Mutations in a minibinder against a RelE/ParE family toxin

Our target is a toxin-antitoxin system toxin of the RelE/ParE family, from Rhizobiaceae.

Here is its sequence: MKYTVRLSVAAQRDIDALVDYLVVHAGEPVAQAYIDRLQTFLKGFQSFPKRGTVRSEIRDGLRIVGFERSLSIAFTVKGETVYILRVMSGGQELRLYDE

And here is the binder we start from: SKARIVSIEESAKYEEPLPNGSIGAYAVYAIYEDEDDEDEDGDEPALALIINIYEIDGKLYYEIIPFAFDPDIEDLVEEAKEFIESKGFEPLEN

Folding the sequences together gives this model.
Amino acid sequence: MKYTVRLSVAAQRDIDALVDYLVVHAGEPVAQAYIDRLQTFLKGFQSFPKRGTVRSEIRDGLRIVGFERSLSIAFTVKGETVYILRVMSGGQELRLYDE
Amino acid sequence: SKARIVSIEESAKYEEPLPNGSIGAYAVYAIYEDEDDEDEDGDEPALALIINIYEIDGKLYYEIIPFAFDPDIEDLVEEAKEFIESKGFEPLEN
């Protein structure tokens, strides 16, 4: 079975900010390699959607999974769709506010 | 978990110092090993920290920027310090 993976507007903005940060601090080749690995990881939700830790006390159906000990990815699984809600750096406060 | 540096790679290099003195950076990659039932399947090198290097008034300096969040990150920082200091760099204070 194969799930559909959808990124929220907030998650896309999180990724854009991450790209900018890595280019400034690590340089473009390292930033590109990191983003490629992240994209591969997100694609993996198509086959393995129910990862991470369930945090229903924050939001019903919420899951959090780490990536390379540097990111927290907030997502939900509804039917055959994985909704990526946020992609946040490990040192940043988790934010799930809808704007 | 146990963390281990697996590579230190030049991620940037400048022929002349930038206005802030920067002459480059190193990307430090690590792997993390847990003793739980989890296998190493999918254990890939991950960016753990960045070493920025500078030349200011003819002297060489470094600073370390942790990127990963891990209990063992301070051990990796110490290893990275030993690496870069062996090349003649001193800590950039403040």

Every structure and every effect on binding that we discuss is a computer prediction, not a measurement.

Let's begin with I50V, in the binder's third strand, which is predicted to diminish binding. The isoleucine rests against the target's H25 and A26. Valine is just one carbon smaller, yet with it the binder can no longer be placed reliably on the target. We may suspect that the extra carbon fills useful space, but we have no new contacts to inspect. The starting sequence remains our working design.

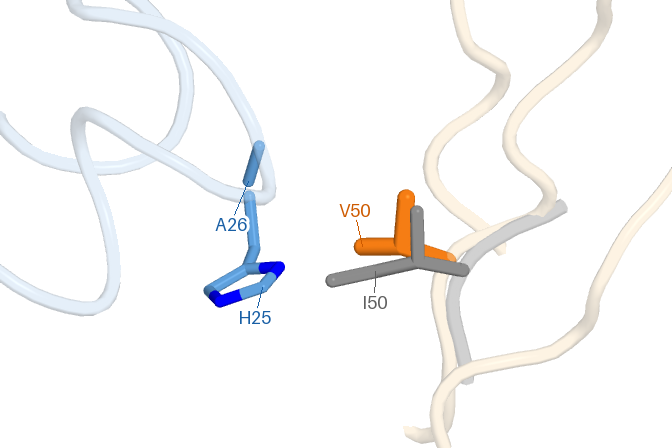
I50V beside target H25 and A26, with the old side chain in gray, the new one in orange and target residues in blue. Here and below, any dashes link polar atoms that lie close in one sampled model; the text goes by what most predictions agree on, which may be fewer bonds.

Now take L18N, in a binder loop. This variant is a far better predicted binder. The leucine has no lasting contact with the target, whereas the asparagine hydrogen bonds to the backbone of target V24. The binder's A25 also settles against target A26. V24 lies near the end of a helix, where backbone carbonyls often lack partners, so an amide plausibly offers something that a hydrocarbon cannot. We carry L18N forward in the working design.

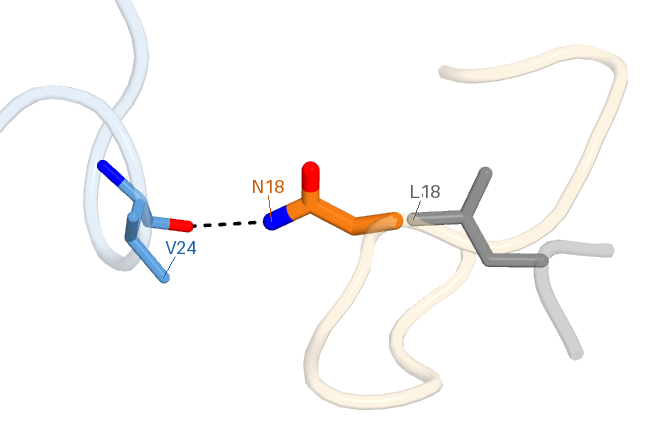
L18N and target V24, with the old binder laid onto the new pose.

In the first strand, A12E is predicted to diminish binding. The alanine only grazes target A26 and G27, and the glutamate finds no regular partner at all. Next door, the binder's S11 loses its contact with target V30. Perhaps a longer, charged side chain keeps this strand from lying close to the target. We keep the alanine.

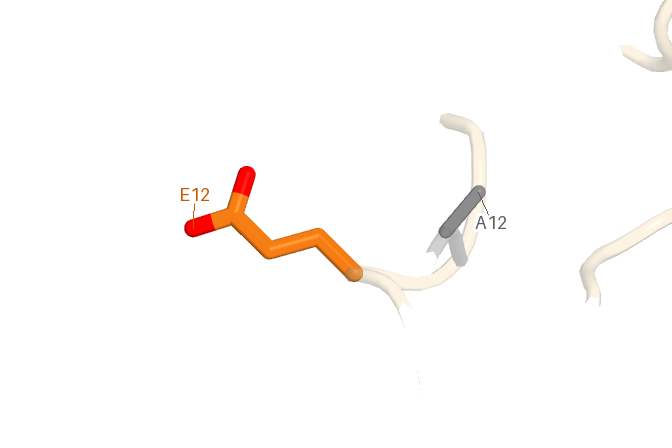
A12E, with the old binder laid onto the new pose and no target residue near enough to draw.

What about I65T, in the fourth strand? Predicted binding is essentially unchanged. Isoleucine leans on target H25, while the smaller, more polar threonine just brushes target Y21. A hydrogen bond from the binder's N52 to H25 disappears too. Apparently these contacts can be spared, but with nothing gained, the working design keeps I65.

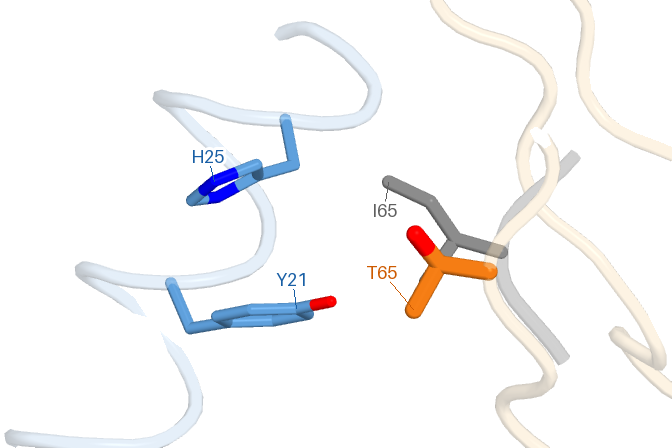
I65T alongside target Y21 and H25.

The loop mutation D39E gives about as good a predicted binder as the working design. Aspartate skims target G66, E68 and R69, and glutamate, with the same charge on a longer arm, holds on to none of them. This position seems peripheral, and we leave it as it was.

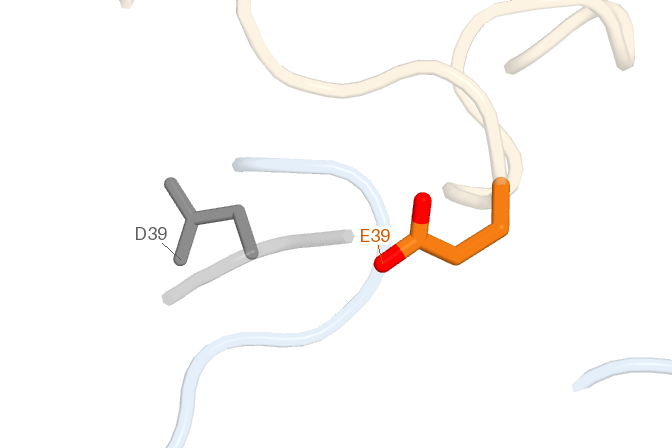
D39E, with the old binder superimposed on the new pose and no target residue within drawing range.

Back in the first strand, Y14L is predicted to diminish binding sharply. Tyrosine makes only glancing contact with target V23, V24 and G27. Leucine loses even that, and the bond from binder N52 to target H25 goes as well. But we saw that bond vanish harmlessly with I65T, so the contacts don't fully explain so large a drop. Tyrosine's reach or its polar tip may matter, and it stays.

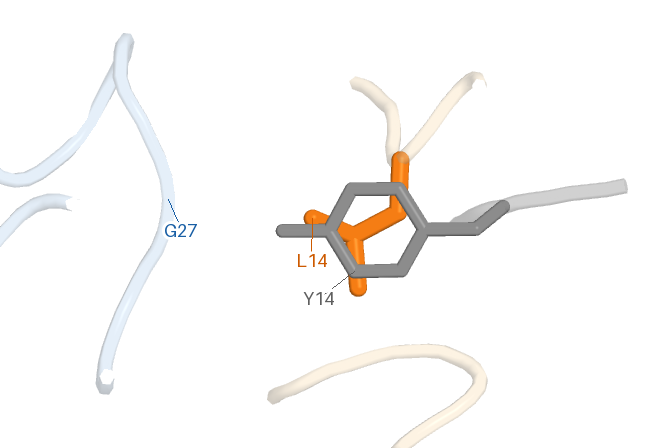
Y14L near target G27, with the old binder overlaid on the new pose.

Next comes P19E, in the loop right beside the binder's N18, and it is predicted to boost binding. Proline makes no sustained contact, while glutamate lies against target V24. Notice that valine has no charge to pair with. The benefit may come from the nonpolar stem of the glutamate, or from freeing the loop of proline's rigid ring. The working design now carries both L18N and P19E.

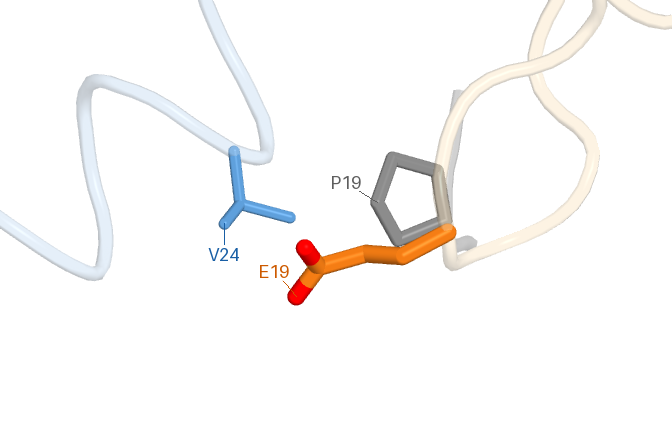
P19E next to target V24.

On this new background we meet Y14L again, and the variant is a poorer predicted binder. As before, leucine gives up the light contacts with target V23, V24 and G27. This time the binder's N18 and E19 both let go of V24 too, and a hydrogen bond gained between binder S1 and target R69 does not compensate. One reading is that residue 14 helps position the nearby loop. We keep the tyrosine.

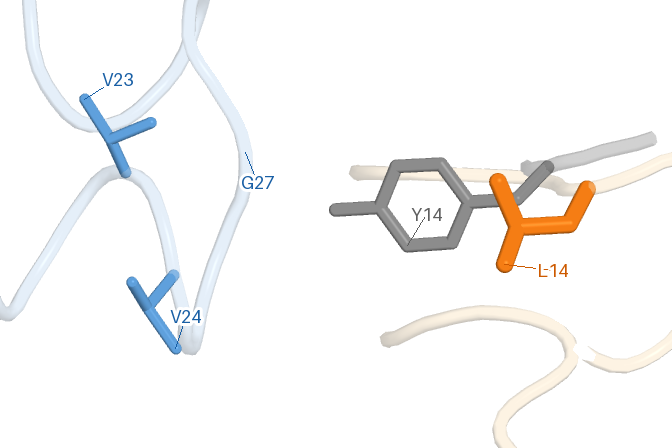
Y14L with target V23, V24 and G27.

Staying in the first strand, S11P makes a much poorer predicted binder. Serine hydrogen bonds to the backbone of target A26 and sits against target V30, and proline does neither. The binder's N52 also loses its bonds to target H25, including the one to the backbone. Proline has no hydroxyl or backbone NH to donate and fits badly in most strands, so it probably disturbs the sheet as well as removing a bond. S11 stays.

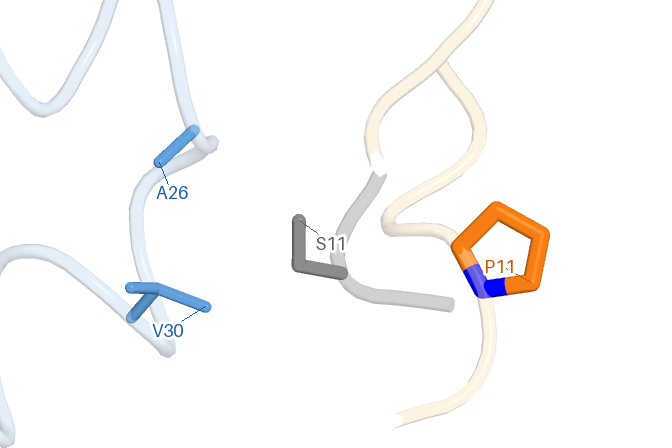
S11P beside target A26 and V30.

We return to I65T, now with E19 in the binder, and predicted binding again holds steady. Contact with target H25 gives way to a faint touch on target Y21, and binder N52 drops a hydrogen bond to H25. Seeing this on both backgrounds strengthens the idea that those contacts are dispensable. The working design is unchanged.

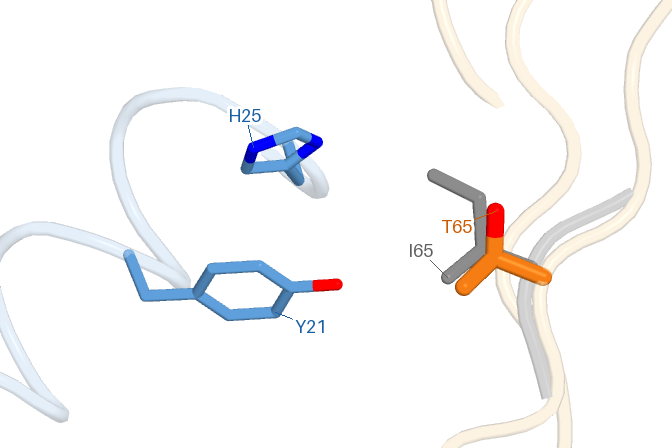
I65T with target Y21 and H25.

Consider F67I, in the loop after the fourth strand. This mutation is predicted to diminish binding. The phenylalanine ring nestles among the target's L18, Y21, L22, Y34 and S70, a largely hydrophobic patch. Isoleucine only just reaches Y21, L22 and S70. Binder N52 and I65 pick up contacts with target H25 and Y21 respectively, but that isn't enough. Both side chains are greasy, so the ring's size and flat shape are the likely difference, and we retain it.

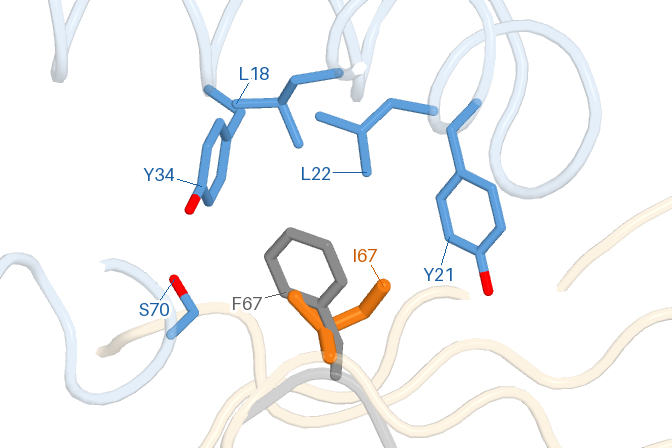
F67I among target L18, Y21, L22, Y34 and S70.

With A25G, in the second strand, we get a far poorer predicted binder. The alanine methyl touches target A26, and glycine has nothing to put there. The loss spreads: binder S11 parts from target A26 and V30, and binder N18 loses its bond to the backbone of target V24. That methyl may seat this whole region, and glycine's flexibility may also loosen the strand. The alanine remains.

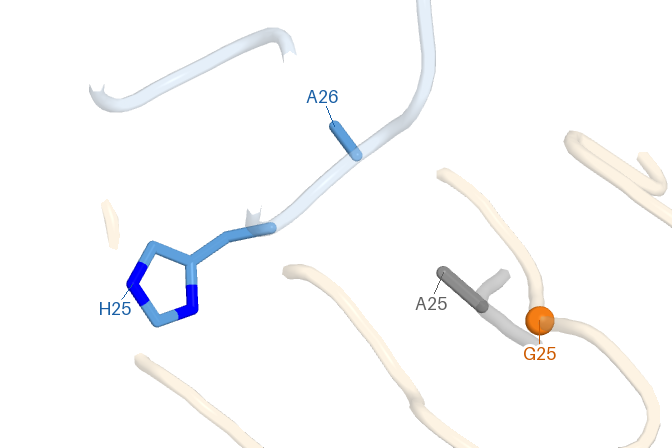
A25G near target H25 and A26.

Further along that strand, Y32D leaves predicted binding about where it was. Tyrosine lies against target R69, and aspartate keeps that contact while adding a salt bridge. The neighbourhood rearranges, though. Binder A68 shifts from target R69 to S70, binder F69 trades its contact with target G90 for one with R69, and binder D70 gains a backbone hydrogen bond with R69. Meanwhile binder F67 loses target Y21. The gains and losses may simply cancel, and we don't carry the mutation forward.

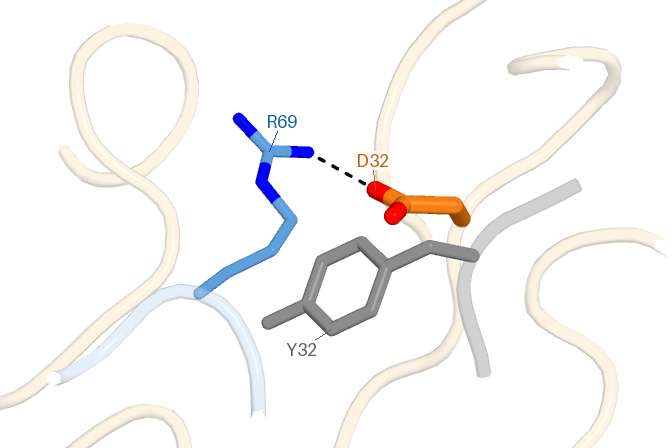
Y32D beside target R69.

Now we revisit I50V, with N18 and E19 in the binder. It is a poorer predicted binder than the working design. This time we can inspect the contacts: valine still meets target A26 but no longer reaches H25, which binder N52 now leans against. Valine has fallen short on both backgrounds, which suggests that the full length of isoleucine is useful here. We keep I50.

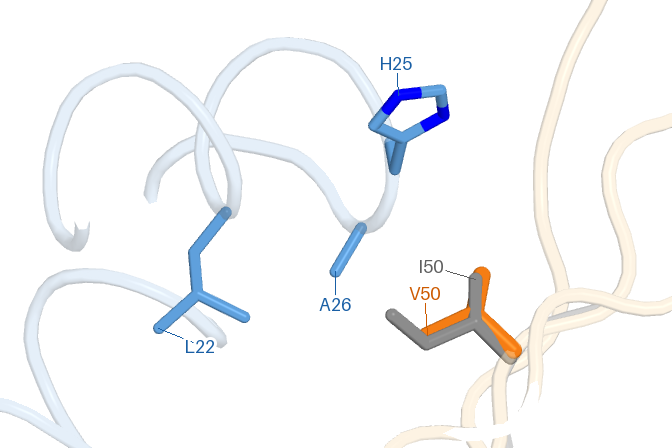
I50V with target L22, H25 and A26.

The second-strand mutation A27L is predicted to diminish binding greatly. Alanine fits against target V30, and with leucine no trustworthy arrangement of the complex emerges. We can only infer the cause, but the likeliest is crowding: a gap between sheet and helix that suits a methyl may have no room for leucine. The working design keeps A27.

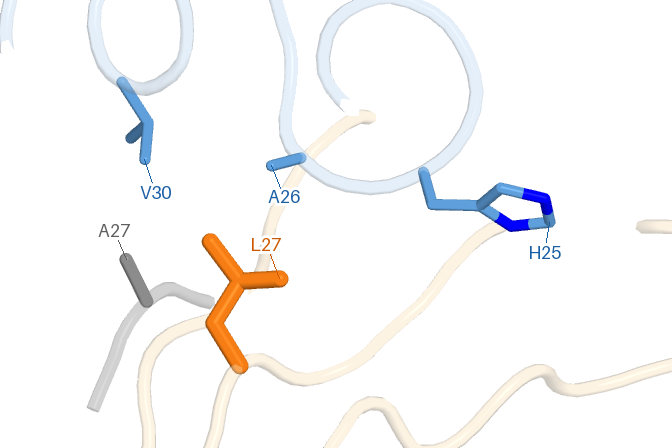
A27L near target H25, A26 and V30.

How about Y14R, in the first strand? It is a comparable predicted binder. In place of tyrosine's light touches on target V23, V24 and G27, arginine hydrogen bonds to the V24 backbone. Elsewhere, binder E40 gains a salt bridge to target R51, and binder N52 loses a bond to target H25. Set beside leucine, this suggests that position 14 suits a long side chain with a polar end, aromatic or otherwise. Without a clear gain, Y14 stays.

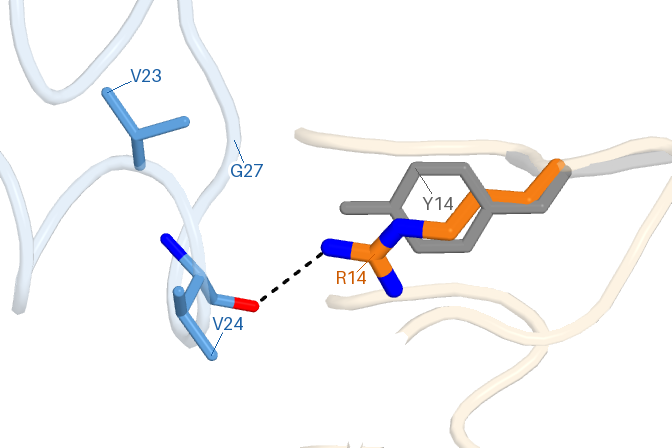
Y14R alongside target V23, V24 and G27.

Turning to Y29K, in the second strand, we find a much poorer predicted binder. Tyrosine brushes target V30 and R37, and lysine keeps no dependable contact. Binder A27 also comes away from V30. Such light contacts hardly explain the size of the effect. The positive lysine may be repelled by R37, or the ring may support the surface around A27. We keep the tyrosine.

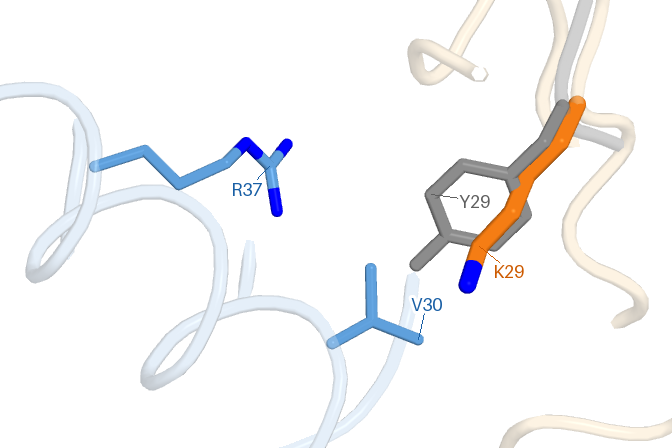
Y29K with target V30 and R37.

So the best design overall carries L18N and P19E, and it is a far better predicted binder than the one we started with.

Here is its sequence: SKARIVSIEESAKYEEPNENGSIGAYAVYAIYEDEDDEDEDGDEPALALIINIYEIDGKLYYEIIPFAFDPDIEDLVEEAKEFIESKGFEPLEN

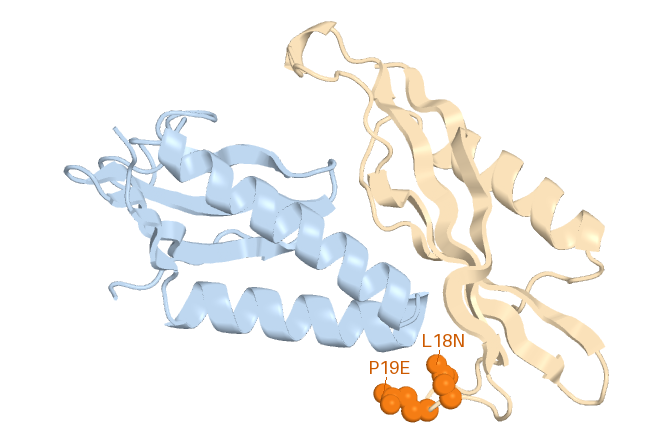
The whole final complex, with the target in pale blue, the binder in pale orange and the side chains from L18N and P19E as orange spheres.

What, then, does this target want from a binder? The predictions favor a close fit around the target's V24 to V30, where one helix ends and another begins. They favor polar side chains that hydrogen bond to the backbone there, serine at binder position 11 and asparagine at 18, with glutamate at 19 lying against V24. On the binder's sheet, they prefer alanine at 25 and 27, isoleucine at 50, tyrosine at 29 and a long, polar-tipped residue at 14. For the target's hydrophobic patch around L22 and Y34, they prefer an aromatic ring at binder position 67.

Target R69 is met by the binder's Y32, A68 and F69 and by salt bridges from D34, D37 and D70, although another acid at 32 brings no predicted gain. Binder positions 39 and 65 also tolerate the mutations tried. What the predictions disfavor in the binder is proline at 11, glycine at 25, bulk at 27, glutamate at 12, lysine at 29, and smaller aliphatic side chains at 14, 50 and 67.